# Fitting a minibinder to the polar loops of a Leptospira dehydratase

A site made mostly of polar loops poses an awkward chemical problem. Its charged and hydrogen-bonding groups are already well served by water, so a binder has to replace the water it displaces with suitable partners, while finding what nonpolar surface it can. Here the site belongs to 4a-hydroxytetrahydrobiopterin dehydratase from Leptospira, and the candidate is a helical minibinder of 88 residues.

Target sequence: MSANRPQALTPTELEEVLKKLTQWKIVTENQIQKLARELRFKDFKEAFVFLNKVAEISEKFDHHAEIYNTYNFVRILLYTHTKTKITDLDREVAEEIEKLI

Starting binder: QSLTIRLSREQMERIVAIPGMSPEERERHIRAMAGQPIRVADLADMVLNFAEDHGLDAERLARQVAGILGDPVAARELRRLVREALRR

Computed backbone of the complex, before any changes:
Amino acid sequence: MSANRPQALTPTELEEVLKKLTQWKIVTENQIQKLARELRFKDFKEAFVFLNKVAEISEKFDHHAEIYNTYNFVRILLYTHTKTKITDLDREVAEEIEKLI
Amino acid sequence: QSLTIRLSREQMERIVAIPGMSPEERERHIRAMAGQPIRVADLADMVLNFAEDHGLDAERLARQVAGILGDPVAARELRRLVREALRR
Repeated sequence: MSANRPQALTPTELEEVLKKLTQWKIVTENQIQKLARELRFKDFKEAFVFLNKVAEISEKFDHHAEIYNTYNFVRILLYTHTKTKITDLDREVAEEIEKLI
Repeated sequence: QSLTIRLSREQMERIVAIPGMSPEERERHIRAMAGQPIRVADLADMVLNFAEDHGLDAERLARQVAGILGDPVAARELRRLVREALRR
């Protein structure tokens, strides 16, 4: 625990995130907003190569997304559960994930 | 590896009742944590967030939350993590 605790993004900051991460959107589950990215790969093997890289990013940041995968489809959901909100840490992880694509 | 714990919905309800937050905010925290394995470090982060957001004494809040856990090892670790975070 350091002075670098994740900070919730304001509505204006969330808008700026979505302008830069144009393939990401906000979804709401049980009144909790999350950043969402949906991807389709050539096949299951390619999807899992991507997921392993997402795992590496998640461990680096000590911040782990919700992941859904079926065959070539992947959905990533990001939010900070200790704040129940989307934070600057979620933005940073989302930016790193988008670099994989 | 971080120490993990699983909190019941009832334990989470008692924890989120300590700060003066809205029913909606309480329910969000319950849904985010209850019934699944969580790291004690995540619980410490939550305590620090509550203290900051509601102007509360973080060490006092940590002691109150620790008393709800029913797990002496987790309770001690929670207090240790909060105390260390406050020291820089």

All structures and binding effects described here are computed, and it would take experiments to confirm them. Each variant is made from the best design so far and compared with it. The starting binder has no reliable placement on the target, so its residues have no contacts we can assign.

## The binder's helices

The first mutation, D42K, reverses a charge in binder helix 3. Predicted binding is weaker, and the binder still has no definite position. The site carries several basic residues, so trading an acid for a lysine may be electrostatically unfavorable.

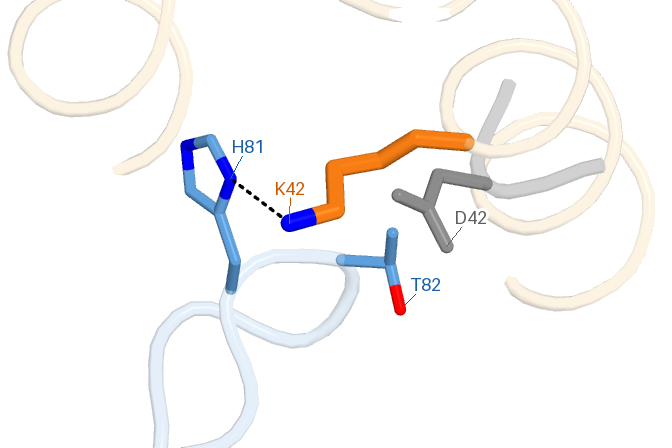
D42K near target H81 and T82, with the old side chain in gray, the new one in orange and target residues in blue. In every panel, a dashed line is a polar contact in that particular model; a bond that most other predictions lack is treated as absent in the text.

In helix 2, R31K exchanges an arginine with no assigned partner for another long, positive side chain. Predicted affinity is about the same, and the arginine stays. The lysine does rest against target N30 in the model, but that contact brings no clear advantage.

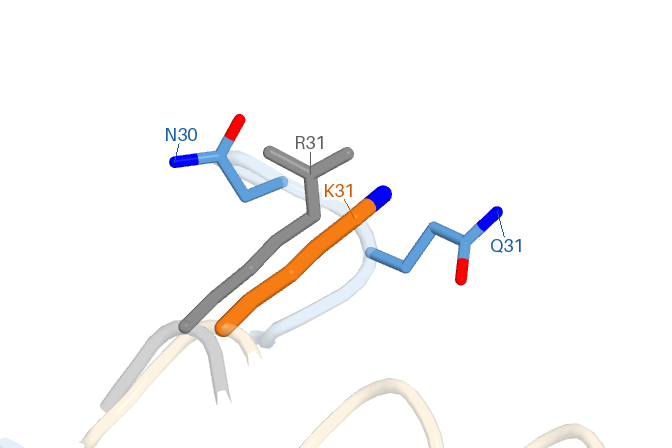
R31K with target residues N30 and Q31.

H29K, in the same helix, replaces an imidazole ring with a flexible chain ending in an amine. Computed binding goes down. No dependable complex emerges, so either the missing ring or the added charge could be responsible.

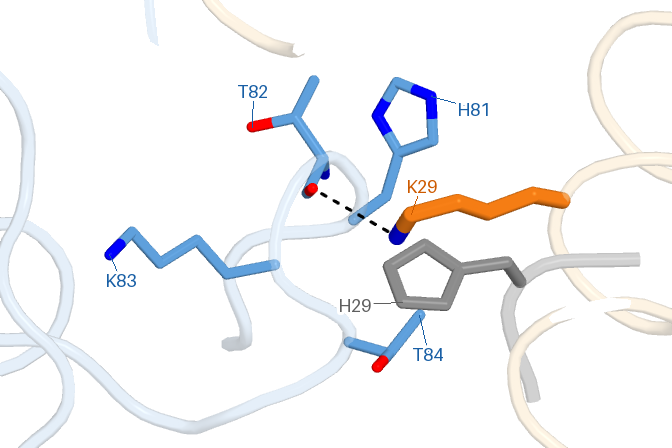
H29K beside target H81, T82, K83 and T84.

N49E turns a neutral amide in helix 3 into a longer, acidic side chain. Predicted affinity is lower, and the placement remains uncertain. There are no contacts to explain this, but it suggests that negative charge is not welcome everywhere on the binder.

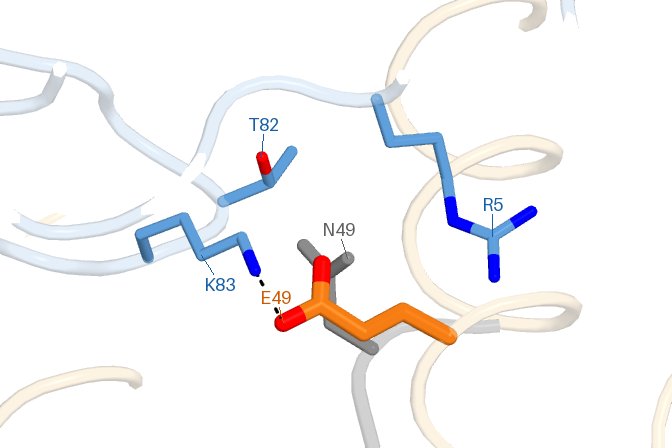
N49E with target R5, T82 and K83.

Over in helix 5, V73E puts a carboxylate in place of a small hydrophobic group. Computed binding is essentially unchanged, and the mutation is not kept. With the binder still unplaced, we can infer only that the position tolerates either residue.

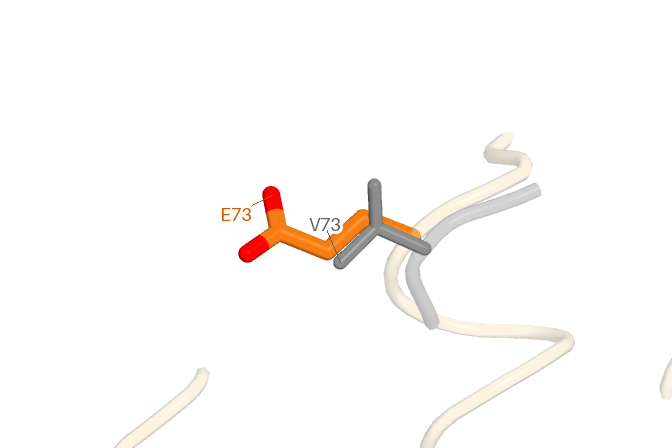
V73E, with no target residue near enough to be drawn.

R28G removes an entire arginine side chain from helix 2. Predicted affinity decreases, again without a trustworthy arrangement of the two proteins. Glycine offers little packing surface and tends to destabilize helices, and either could matter.

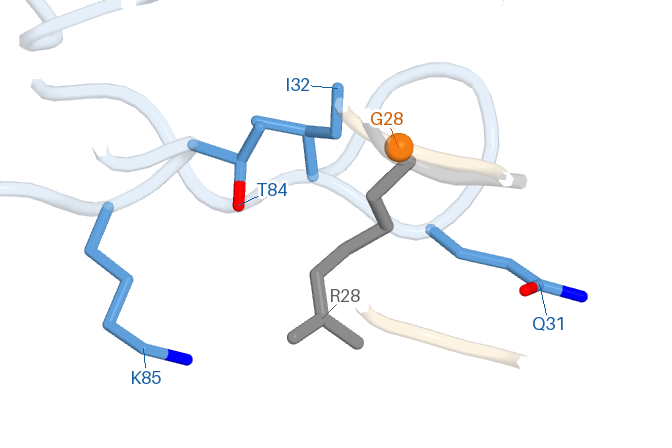
R28G among target Q31, I32, T84 and K85.

Back in helix 3, D42H replaces the aspartate with a mostly neutral ring. Predicted binding is weaker, and the complex stays unresolved. Since both histidine and lysine fall short here, loss of the acid is a simpler explanation than repulsion alone.

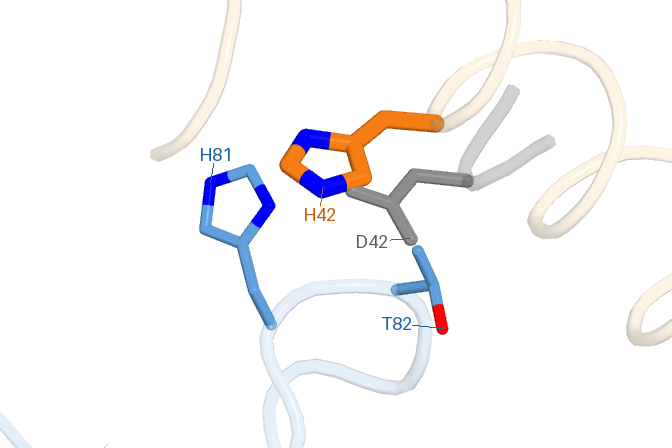
D42H alongside target H81 and T82.

D42E keeps that acid and lengthens it by one methylene. Predicted affinity holds about level, so the aspartate remains. There is still no reliable placement, but the three substitutions together suggest that negative charge matters more at position 42 than exact reach.

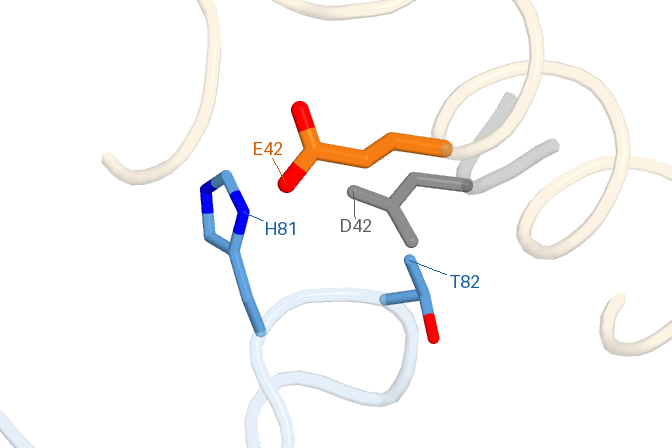
D42E alongside target H81 and T82.

## Facing the target's H81–T84 loop and N30

H29Y replaces the helix 2 histidine, whose partners are undefined, with a larger phenolic ring. Predicted affinity increases, and this becomes the best design so far. The binder now has a defined position, with Y29 lying against target K83 and T84 and hydrogen bonding to the K83 backbone. Tyrosine plausibly fits this loop better than histidine or lysine does, offering a broad, rigid face to the carbon atoms of its polar residues.

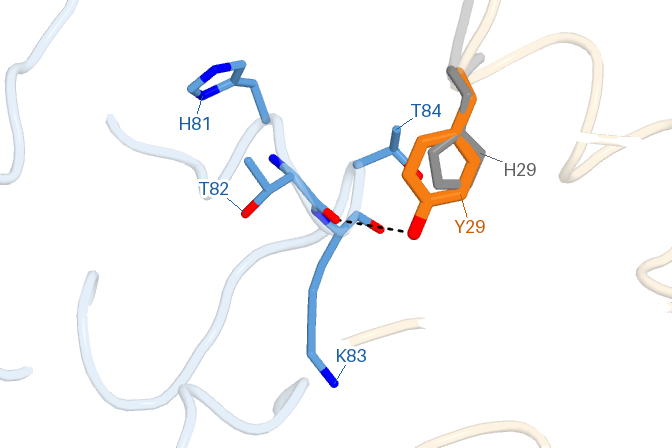
H29Y beside target H81, T82, K83 and T84.

With Y29 in place, N49M substitutes a nonpolar thioether for an amide. The asparagine hydrogen bonds to target R5 and T82, including the T82 backbone, and touches K83. Computed binding goes down sharply, and the binder loses its defined position. Methionine cannot reproduce those bonds. Glutamate, tried earlier, is longer than asparagine and cannot donate a hydrogen bond, so both results point to a need for a short amide.

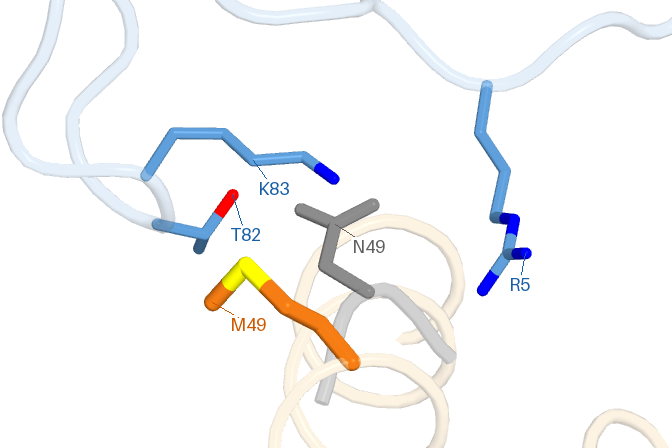
N49M with target R5, T82 and K83.

R31V shortens a binder side chain that leans on target N30 and removes its charge. Predicted binding is stronger, and V31 is carried forward with Y29. Valine keeps the N30 contact, while binder D45 now meets target R5 elsewhere. A compact hydrophobic group may pack here at less cost in flexibility and desolvation than arginine or lysine, and may let the binder settle a little differently.

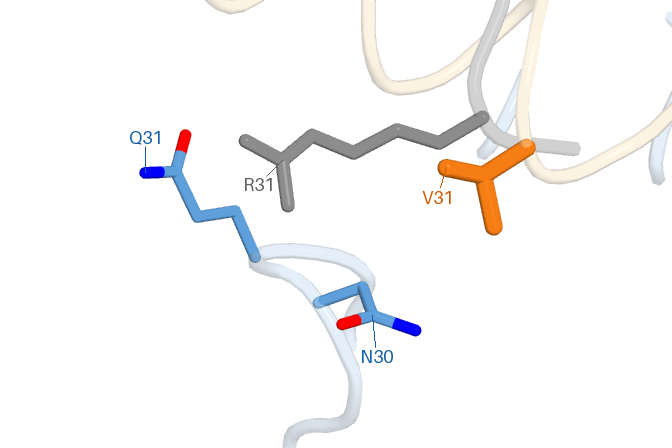
R31V with target residues N30 and Q31.

## Near the target's N-terminus

A44S adds a hydroxyl to a helix 3 alanine that has no persistent contact with the target. Predicted affinity hardly moves, and the alanine is retained. Serine finds no lasting partner either, which is consistent with a position outside the working interface.

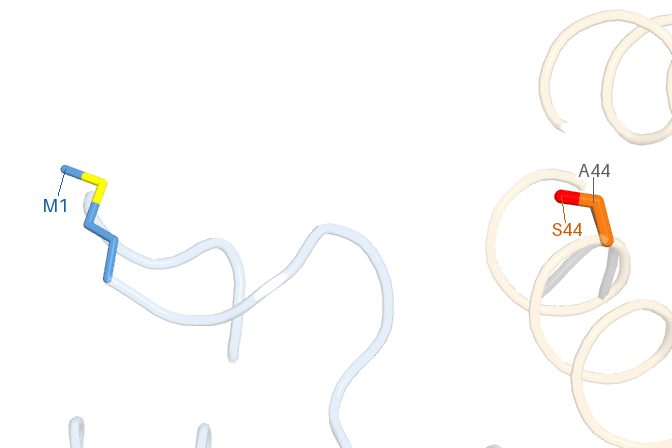
A44S and target M1.

The binder's last residue only grazes target N4, and R88F changes it from a cation to an aromatic hydrophobe. Computed binding stays about the same, so the mutation is left behind. The phenylalanine does lie against target M1, but chain ends are often mobile, and a contact between two of them may be worth little.

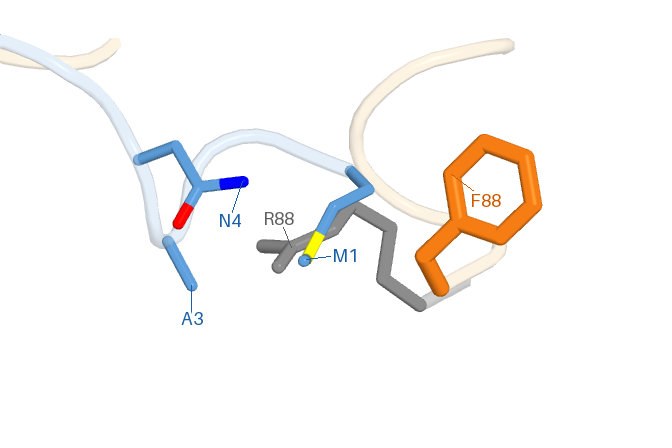
R88F with target M1, A3 and N4.

R88Y replaces the same arginine, and its glancing contact with N4, with a more polar aromatic ring. Predicted binding is again comparable, and R88 stays. Tyrosine makes no sustained contact, although a hydrogen bond appears between binder D42 and target H81. Neither ring pays off, which suggests that this end of the binder contributes little.

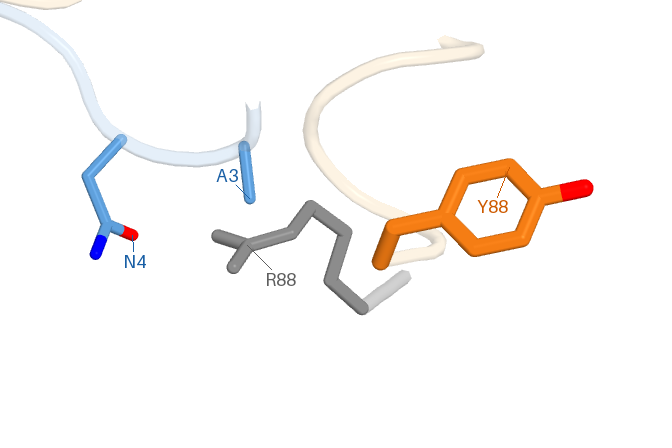
R88Y with target A3 and N4.

## Helices 2 and 3 at the H81–T84 loop

Y29W enlarges the binder ring that covers target K83 and T84 and hydrogen bonds to the K83 backbone. Predicted affinity is much lower. Tryptophan touches T82 as well as K83 and T84, but the hydrogen bond is gone. That loss may contribute, as may an awkward fit of the bulky indole. Reaching more residues does not necessarily mean fitting them better.

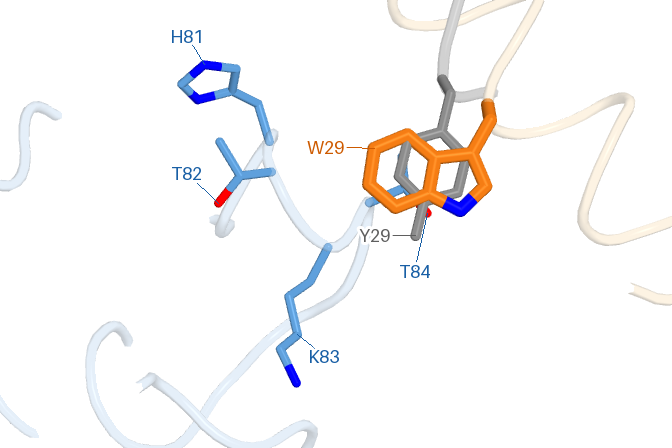
Y29W beside target H81, T82, K83 and T84.

F50L exchanges a helix 3 phenylalanine, which has no stable target contact, for a smaller aliphatic residue. Computed binding goes up, and L50 joins Y29 and V31 in the best design so far. Leucine does not engage the target either, but binder V31 now reaches target I32 and binder M46 meets target T82. The likely cause is indirect, with repacking inside the binder adjusting how its helices sit. Y29 also loses its bond to the K83 backbone, so that bond alone is unlikely to explain tyrosine's advantage over tryptophan.

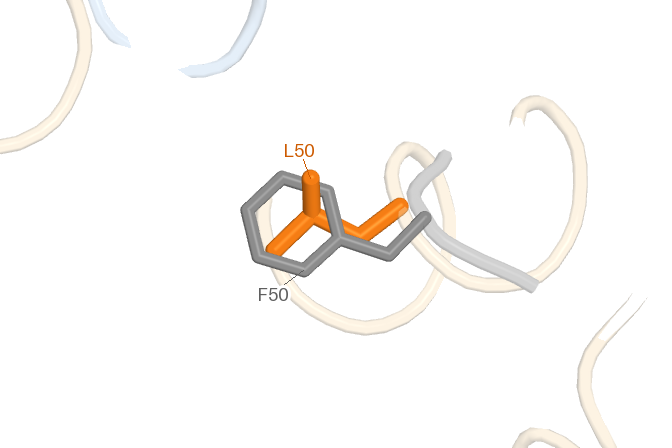
F50L, with no target residue near enough to be drawn.

## Helices 5 and 1, beyond the contact face

A85G removes a methyl group from a helix 5 position with no regular target partner. Predicted affinity is effectively unchanged, and the alanine stays. Glycine makes no lasting contact either, and its extra flexibility probably costs little so near the end of the chain.

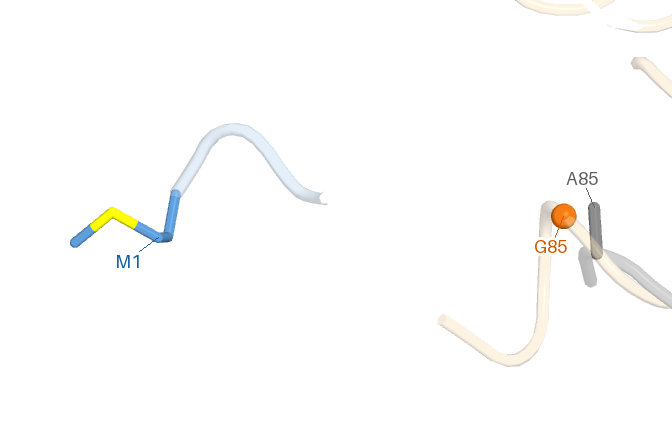
A85G and target M1.

R9E reverses the charge of a helix 1 arginine that does not consistently touch the target. Predicted binding is weaker, and the mutation is dropped. The glutamate also stays clear of the target, but contacts shift along binder helix 3. D45 gains a salt bridge and a backbone hydrogen bond with target R5, and N49 gains a hydrogen bond to target T82. Meanwhile E52 loses its salt bridge to R5, and D42 comes away from T82. The exchange may be unfavorable overall, though the contacts do not show why.

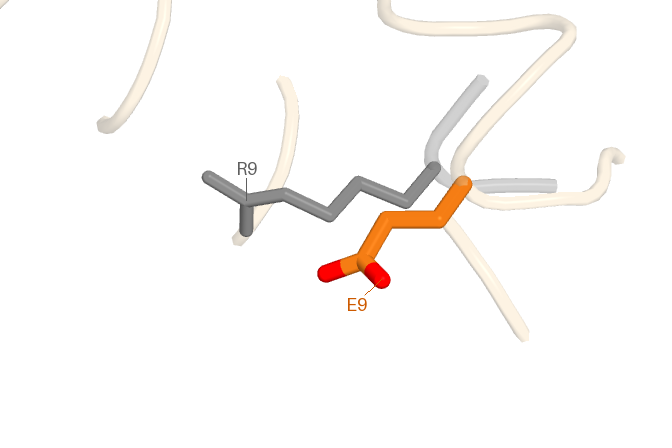
R9E, with no target residue near enough to be drawn.

## The interface as a whole

The best design overall is H29Y/R31V/F50L. Its predicted binding is far stronger than that of the starting binder, and its interface is modelled with confidence.

Final binder: QSLTIRLSREQMERIVAIPGMSPEERERYIVAMAGQPIRVADLADMVLNLAEDHGLDAERLARQVAGILGDPVAARELRRLVREALRR

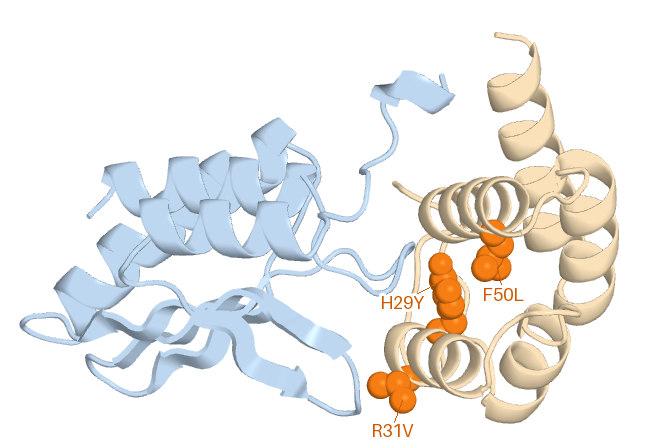
The whole final complex, with the target in pale blue, the binder in pale orange and the side chains that differ from the start as orange spheres.

The predictions favor a binder that holds the target's H81–T84 loop with helices 2 and 3. On helix 2, position 29 prefers tyrosine against target K83 and T84, ahead of histidine, lysine or tryptophan. Position 31 favors compact, nonpolar valine against target N30 and I32. Binder R28 contacts target Q31, I32 and T84 and hydrogen bonds to T84, and it appears worth keeping despite the nearby positive charge of target K85. Binder A32 sits against target Y79 and H81, and M33 against H81, though neither was varied.

On helix 3, the predictions favor an acid at position 42, beside target H81 and T82, and asparagine at 49, bonding to target R5 and the T82 backbone. Binder D45 and M46 add packing at T82, and L48 at R5, while leucine at 50 seems to help indirectly. Salt bridges join binder E52 to target R5, binder D53 to target K83, and the binder's loop residue R39 to target D62, although no variant tests them individually.

The changes to avoid are removing the acid at 42, replacing the amide at 49, enlarging the ring at 29 to an indole, cutting 28 back to glycine and reversing the charge at 9. Mutations near the binder's C-terminus make little difference. In these models, the target favors closely fitted side chains against its loops, with their polar partners left intact.